# Side-chain substitutions in a minibinder for a chemotaxis protein

The target is a chemotaxis signal transduction protein from Bacillota, or possibly one domain of it: MKENNQLVVFGLNNQHYGLQIENVSEIIRIMEITRVPNTQYYCKGIINLRGAIVPVISLSLRLGLEENKLGRDSRIIVTETIKGKLGLIVDSVYSVTRYSNDEVEKSETMNGEDRFIKGILKEENDMILLLNLKEVMED

The starting design is a 64-residue minibinder: EPSKPLSEMTPKELQEYYEENVQIAVDFVKRFPDGGDLEATKAEIRRQVAKQLLDWIAYELANQ

The site centres on target strands carrying the nonpolar I53, P55 and I57. Around them lie the target's T34 to C43 loop, a turn at R50 and G51, and the chain's end, M137 to D139. The binder meets this surface with two helices and their connecting loop.

Every structure and binding effect described here is computed rather than measured. Each design makes one substitution in the working design, the best so far, and is compared with it.

## R to V at position 31

Does R to V at position 31 enhance predicted affinity? No, it diminishes it. On the binder's first helix, arginine grazes target K83, M137 and D139, while valine brushes only the last two. A long, positive side chain may better suit the target's acidic tail.

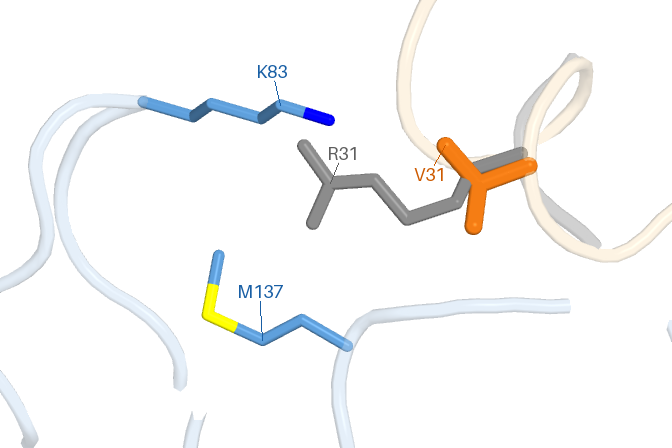
R to V at position 31, with the old side chain gray, the new one orange, and target K83 and M137 blue. The close-ups each come from a single predicted structure, whose polar contacts are dashed; the description keeps to bonds found in a majority of the models.

## E to F at position 44

Which way does E to F at position 44 move predicted binding? Sharply upward. Both residues rest against target P37 from the second helix, but an aromatic face probably covers proline's nonpolar ring better than a charged glutamate does. Although binder Q52 loses a hydrogen bond to target N48, F44 enters the working design.

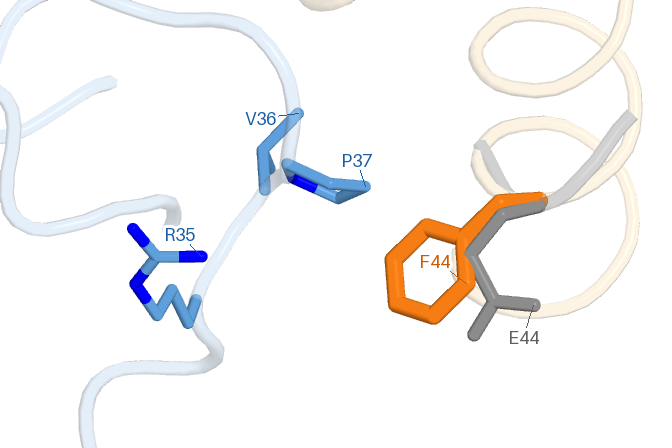
E to F at position 44, beside target R35, V36 and P37.

## I to M at position 24

Does I to M at position 24 reduce modelled binding? Yes, greatly. Isoleucine on the first helix sits against target P55, whereas methionine gives that up and only skims target G84. Nearby, binder F28 trades target G45 for L86. Shape seems to matter, since both side chains are hydrophobic.

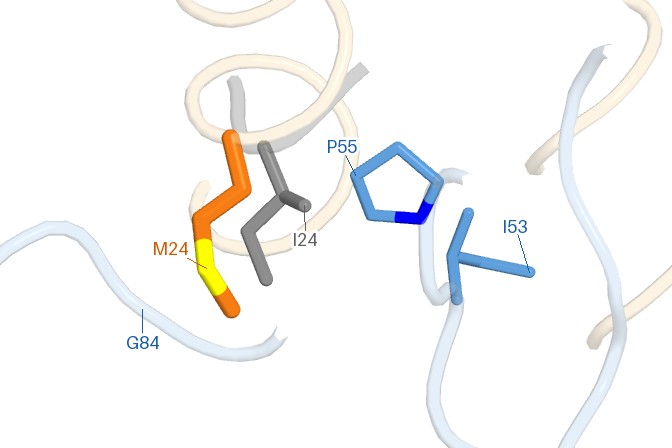
I to M at position 24, with target I53, P55 and G84.

## G to Q at position 36

Is G to Q at position 36 a predicted downgrade? Yes, it is. The loop glycine lightly touches target N38, glutamine finds no lasting partner, and binder T41 slips off target P37. The loop may need glycine's backbone freedom.

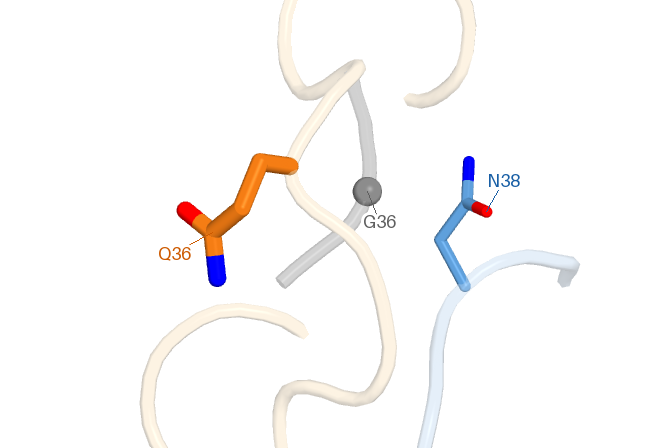
G to Q at position 36, near target N38.

## L to I at position 53

Does L to I at position 53 strengthen computed affinity? No, it weakens it. Leucine's faint contact with target G51 disappears, as does the hydrogen bond from binder Q52 to target T34, although binder R31 gains one to target M137. Branching next to the backbone may unsettle the second helix.

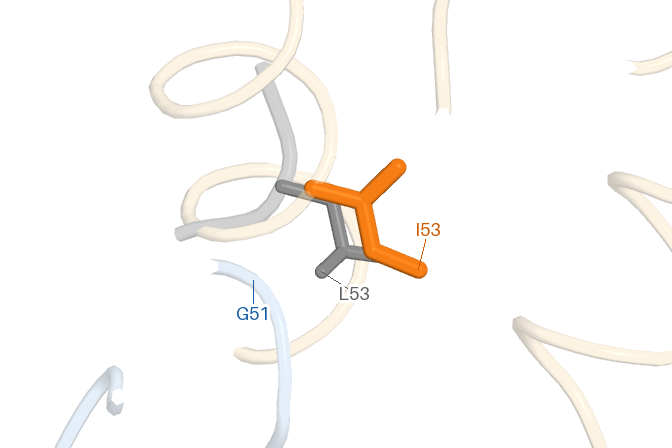
L to I at binder position 53, near target G51.

## I to Q at position 24

Where does I to Q at position 24 take predicted binding? Steeply downward. Glutamine loses target P55 without finding a steady replacement, and binder D34 loses its backbone bond to target N38. Together with methionine, this suggests that the spot favors isoleucine's compact, nonpolar shape.

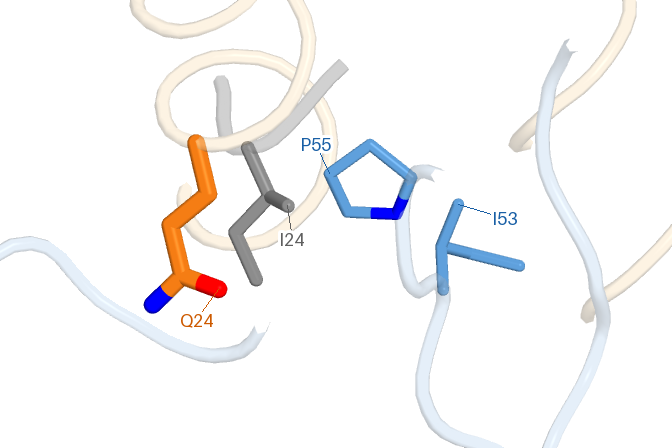
I to Q at position 24, with target I53 and P55.

## T to E at position 41

Does T to E at position 41 lower expected binding? Yes, by a lot. Like threonine, glutamate contacts target P37 and hydrogen-bonds to target N38, but it also presses against N38, which loses its bond to the backbone of binder D37. The longer side chain may crowd this junction.

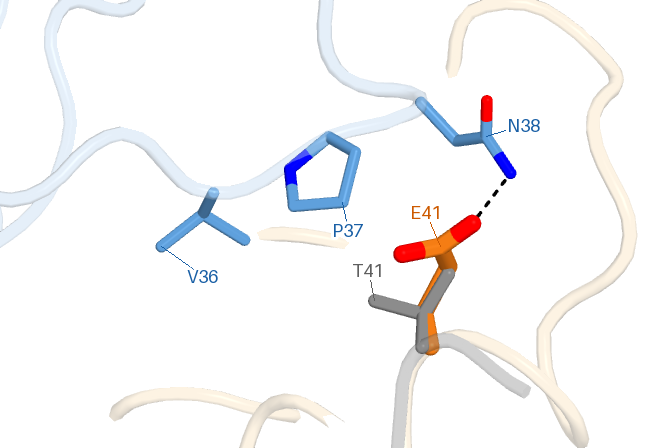
T to E at position 41, beside target V36, P37 and N38.

## V to L at position 49

Is V to L at position 49 a step down in predicted binding? Yes, a large one. Either residue reaches target I53 from the second helix, but with leucine, binder Q52 no longer nestles against target N48 and I53. The extra bulk plausibly displaces this neighbour.

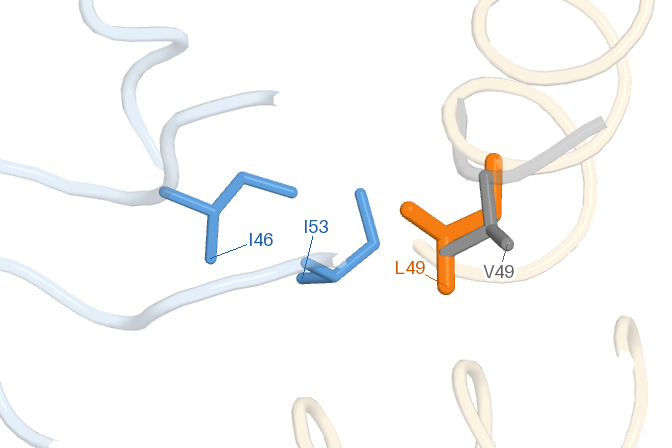
V to L at position 49, with target I46 and I53.

## D to S at position 37

Does D to S at position 37 improve modelled affinity? No, it falls sharply. The aspartate's backbone hydrogen-bonds to target N38, and its side chain might help shape the binder's loop. The serine design cannot be placed reliably on the target, so its contacts offer no explanation.

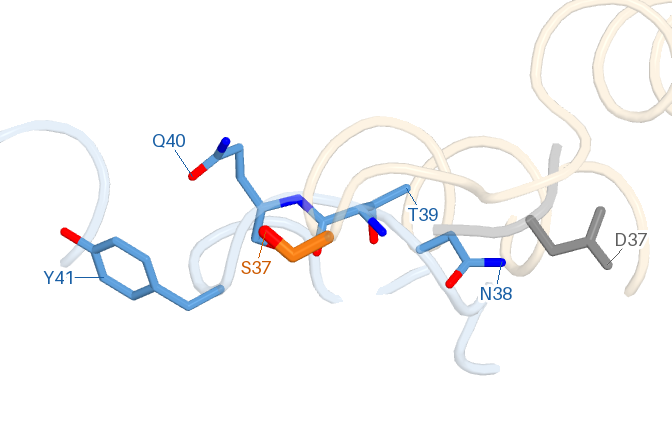
D to S at position 37, overlaid on the working design's pose, with target N38, T39, Q40 and Y41.

## Y to H at position 17

In which direction does Y to H at position 17 shift computed binding? Upward. Histidine on the first helix keeps tyrosine's hydrogen bond to the backbone of target G51 without leaning on that residue, and binder R31 gains a bond to the backbone of target M137. The smaller ring may fit the turn more easily. H17 joins F44 in the working design.

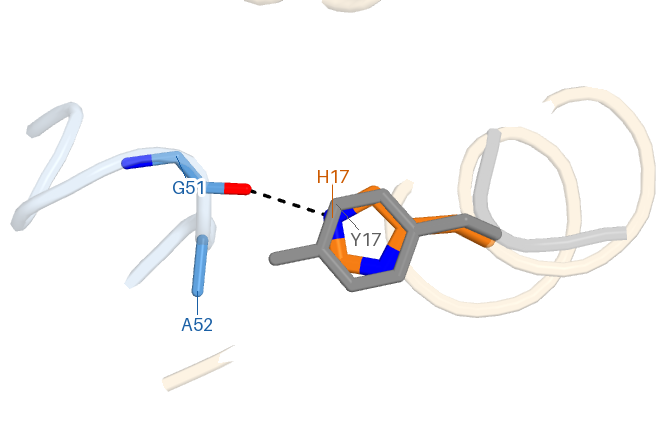
Y to H at position 17, beside target G51 and A52.

## L to V at position 6

Does L to V at position 6 reduce predicted binding? Yes, it does. Leucine in the binder's opening loop just reaches target G51, and the shorter valine has no stable contact. Other contacts come and go, including a loss of binder R31's bond to target M137, so no single cause stands out.

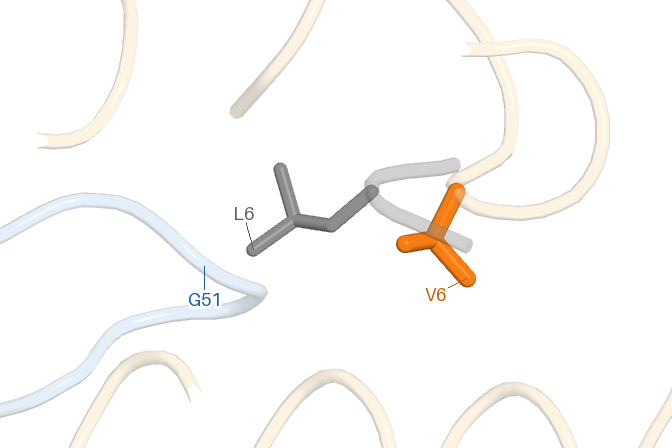
L to V at position 6, near target G51.

## R to K at position 31

Should R to K at position 31 count as a downgrade? Yes, predicted binding declines. Lysine preserves the bond to target M137's backbone but brings its positive charge close to target K83, where repulsion is likely. Binder T41 also loses contact with target P37.

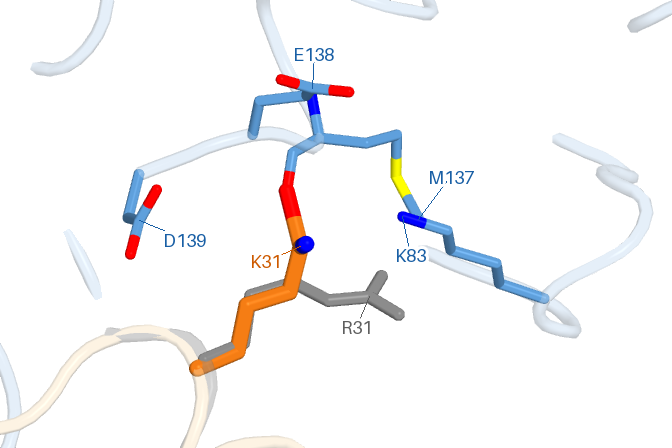
R to K at position 31, with target K83, M137, E138 and D139.

## R to E at position 31

Does R to E at position 31 enhance expected affinity? No, it is much diminished. Glutamate forms a salt bridge with target K83 but forfeits the bond to target M137. Negative charge near target E138 and D139 may cost more than the bridge returns.

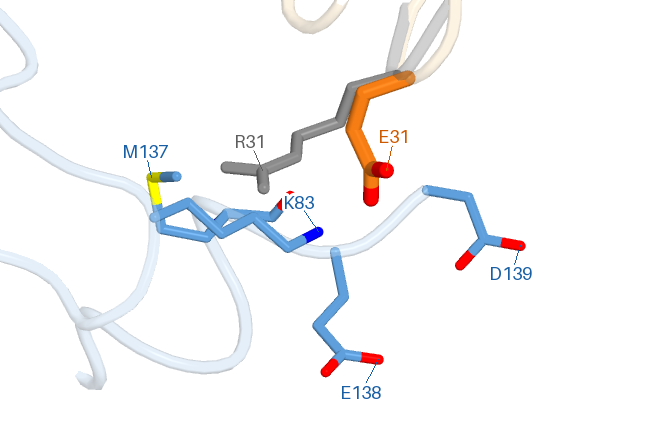
R to E at position 31, with target K83, M137, E138 and D139.

## F to W at position 28

Which way does F to W at position 28 send modelled binding? Far downward. Phenylalanine on the first helix fits among target C43, G45, P55 and I57, and tryptophan exchanges G45 for target L86. Despite gains elsewhere, binder V29, R31 and F32 each lose an interaction, suggesting that the larger ring shifts its neighbours.

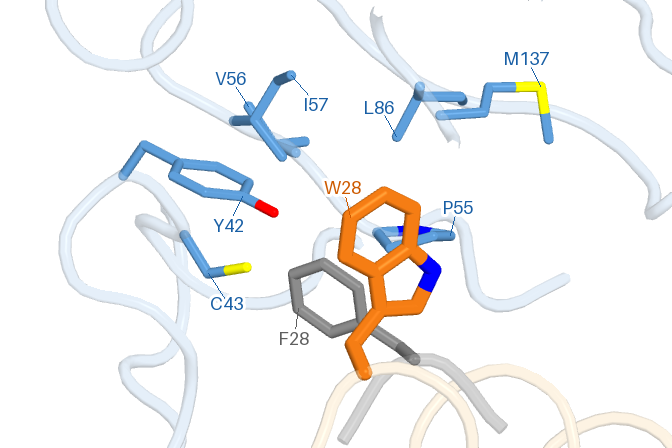
F to W at position 28, among target C43, P55, I57 and L86.

## V to L at position 49, alongside H17

With binder H17 in place, does V to L at position 49 weaken predicted binding? Yes, severely again. Leucine still meets target I53, while binder Q52 loses the same packing as before, plus its backbone bond to target N48. The repeat supports the idea of crowding.

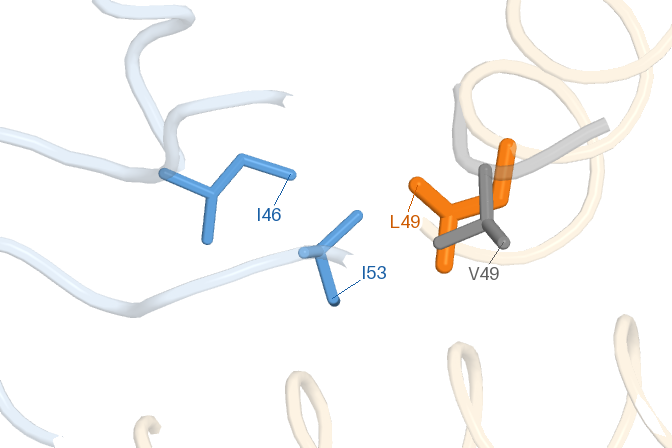
V to L at position 49 in the H17 design, with target I46 and I53.

## T to L at position 41

Is T to L at position 41 a setback for computed binding? Yes, a major one. Leucine retains contact with target P37 but cannot supply threonine's hydrogen bond to target N38. Since glutamate has that bond and also fares poorly, the position appears to need both small size and polarity.

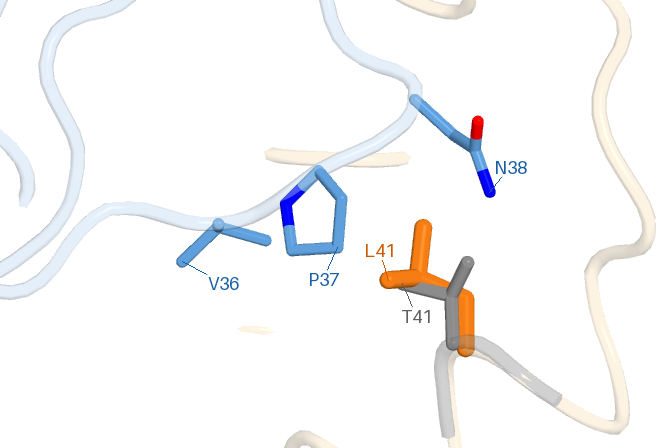
T to L at position 41, beside target V36, P37 and N38.

## F to I at position 28

Does F to I at position 28 raise predicted affinity? No, it drops steeply. Isoleucine keeps target P55 but loses target C43, G45 and I57. It seems to underfill the space that tryptophan overfills.

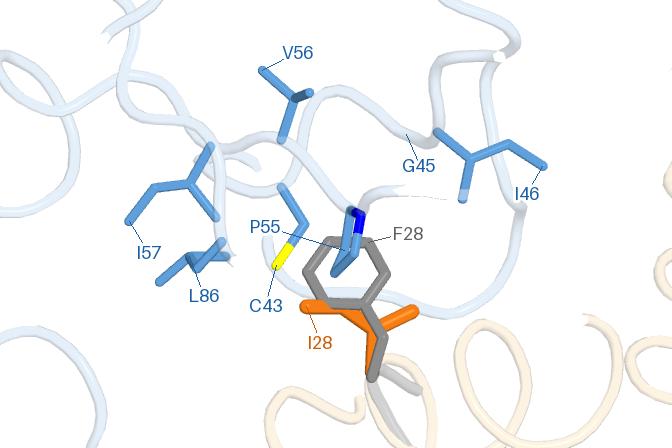
F to I at position 28, among target C43, G45, P55 and I57.

## D to A at position 34

How does D to A at position 34 change expected binding? It improves it. Alanine keeps aspartate's backbone-to-backbone bond with target N38 and its fit against target N38 and T39. The unchanged contacts do not explain the gain, though shedding a partly buried charge might. A34 is carried into the working design.

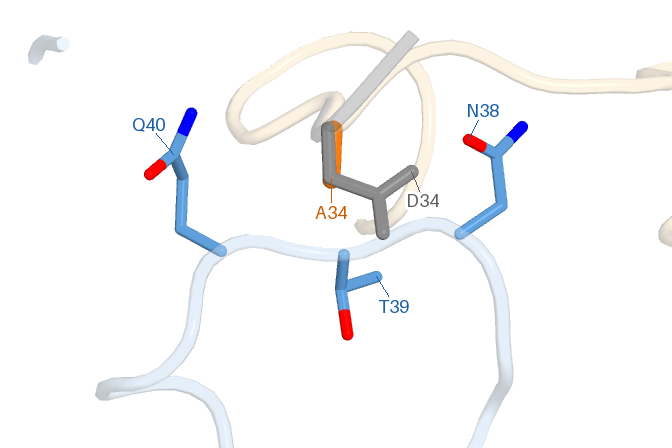
D to A at position 34, beside target N38, T39 and Q40.

## E to H at position 1

Does E to H at position 1 reduce modelled binding? No, binding holds about level. Glutamate's salt bridge with target R50 gives way to glancing contacts with target R50 and A52, and binder T41 leaves target P37. A bridge at a probably mobile chain end may be worth little. The working design keeps E1.

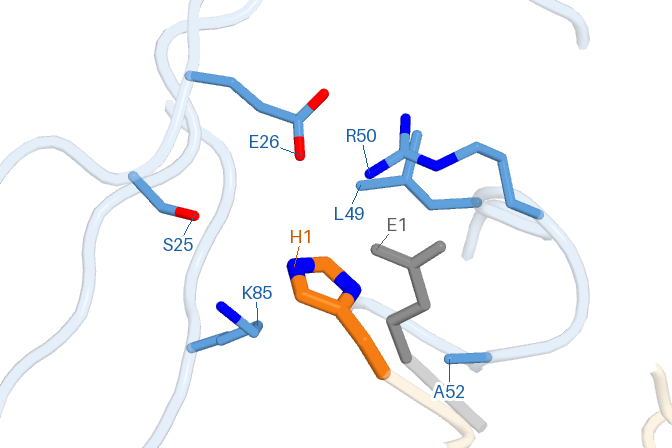
E to H at position 1, with target residues including R50 and A52.

## What this target wants

The best design combines E to F at position 44, Y to H at position 17 and D to A at position 34, and is predicted to bind far better than the start.

Its sequence is: EPSKPLSEMTPKELQEHYEENVQIAVDFVKRFPAGGDLEATKAFIRRQVAKQLLDWIAYELANQ

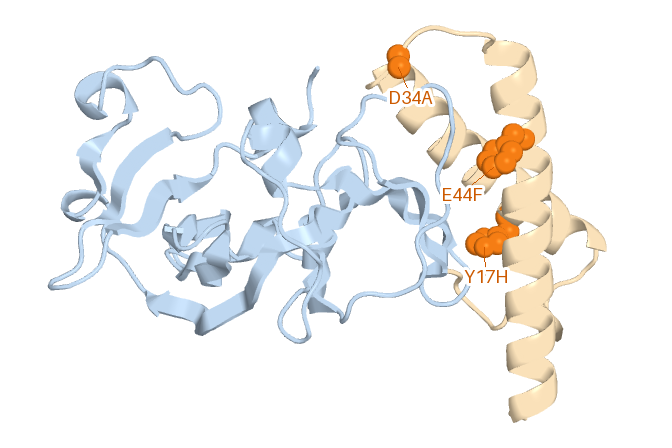
The final complex, with the target pale blue, the binder pale orange and the substituted side chains as orange spheres.

On the binder's first helix, the predictions favor closely fitted nonpolar residues, I24 and F28, over target P55. They also favor H17 bonding to the backbone of target G51, and R31 beside the acidic tail.

Around target P37 and N38, they favor a binder loop with A34, G36 and D37, followed by the small, polar T41 and the aromatic F44. Further along the second helix, V49 and L53 appear to preserve the contacts of binder Q52.

The predictions argue against extra bulk at binder positions 28, 36, 41 and 49, a smaller aliphatic residue at 28, and negative charge at 31, 34, 41 or 44. Even conservative substitutions deserve caution, because a residue can keep its own contact while its neighbours lose theirs.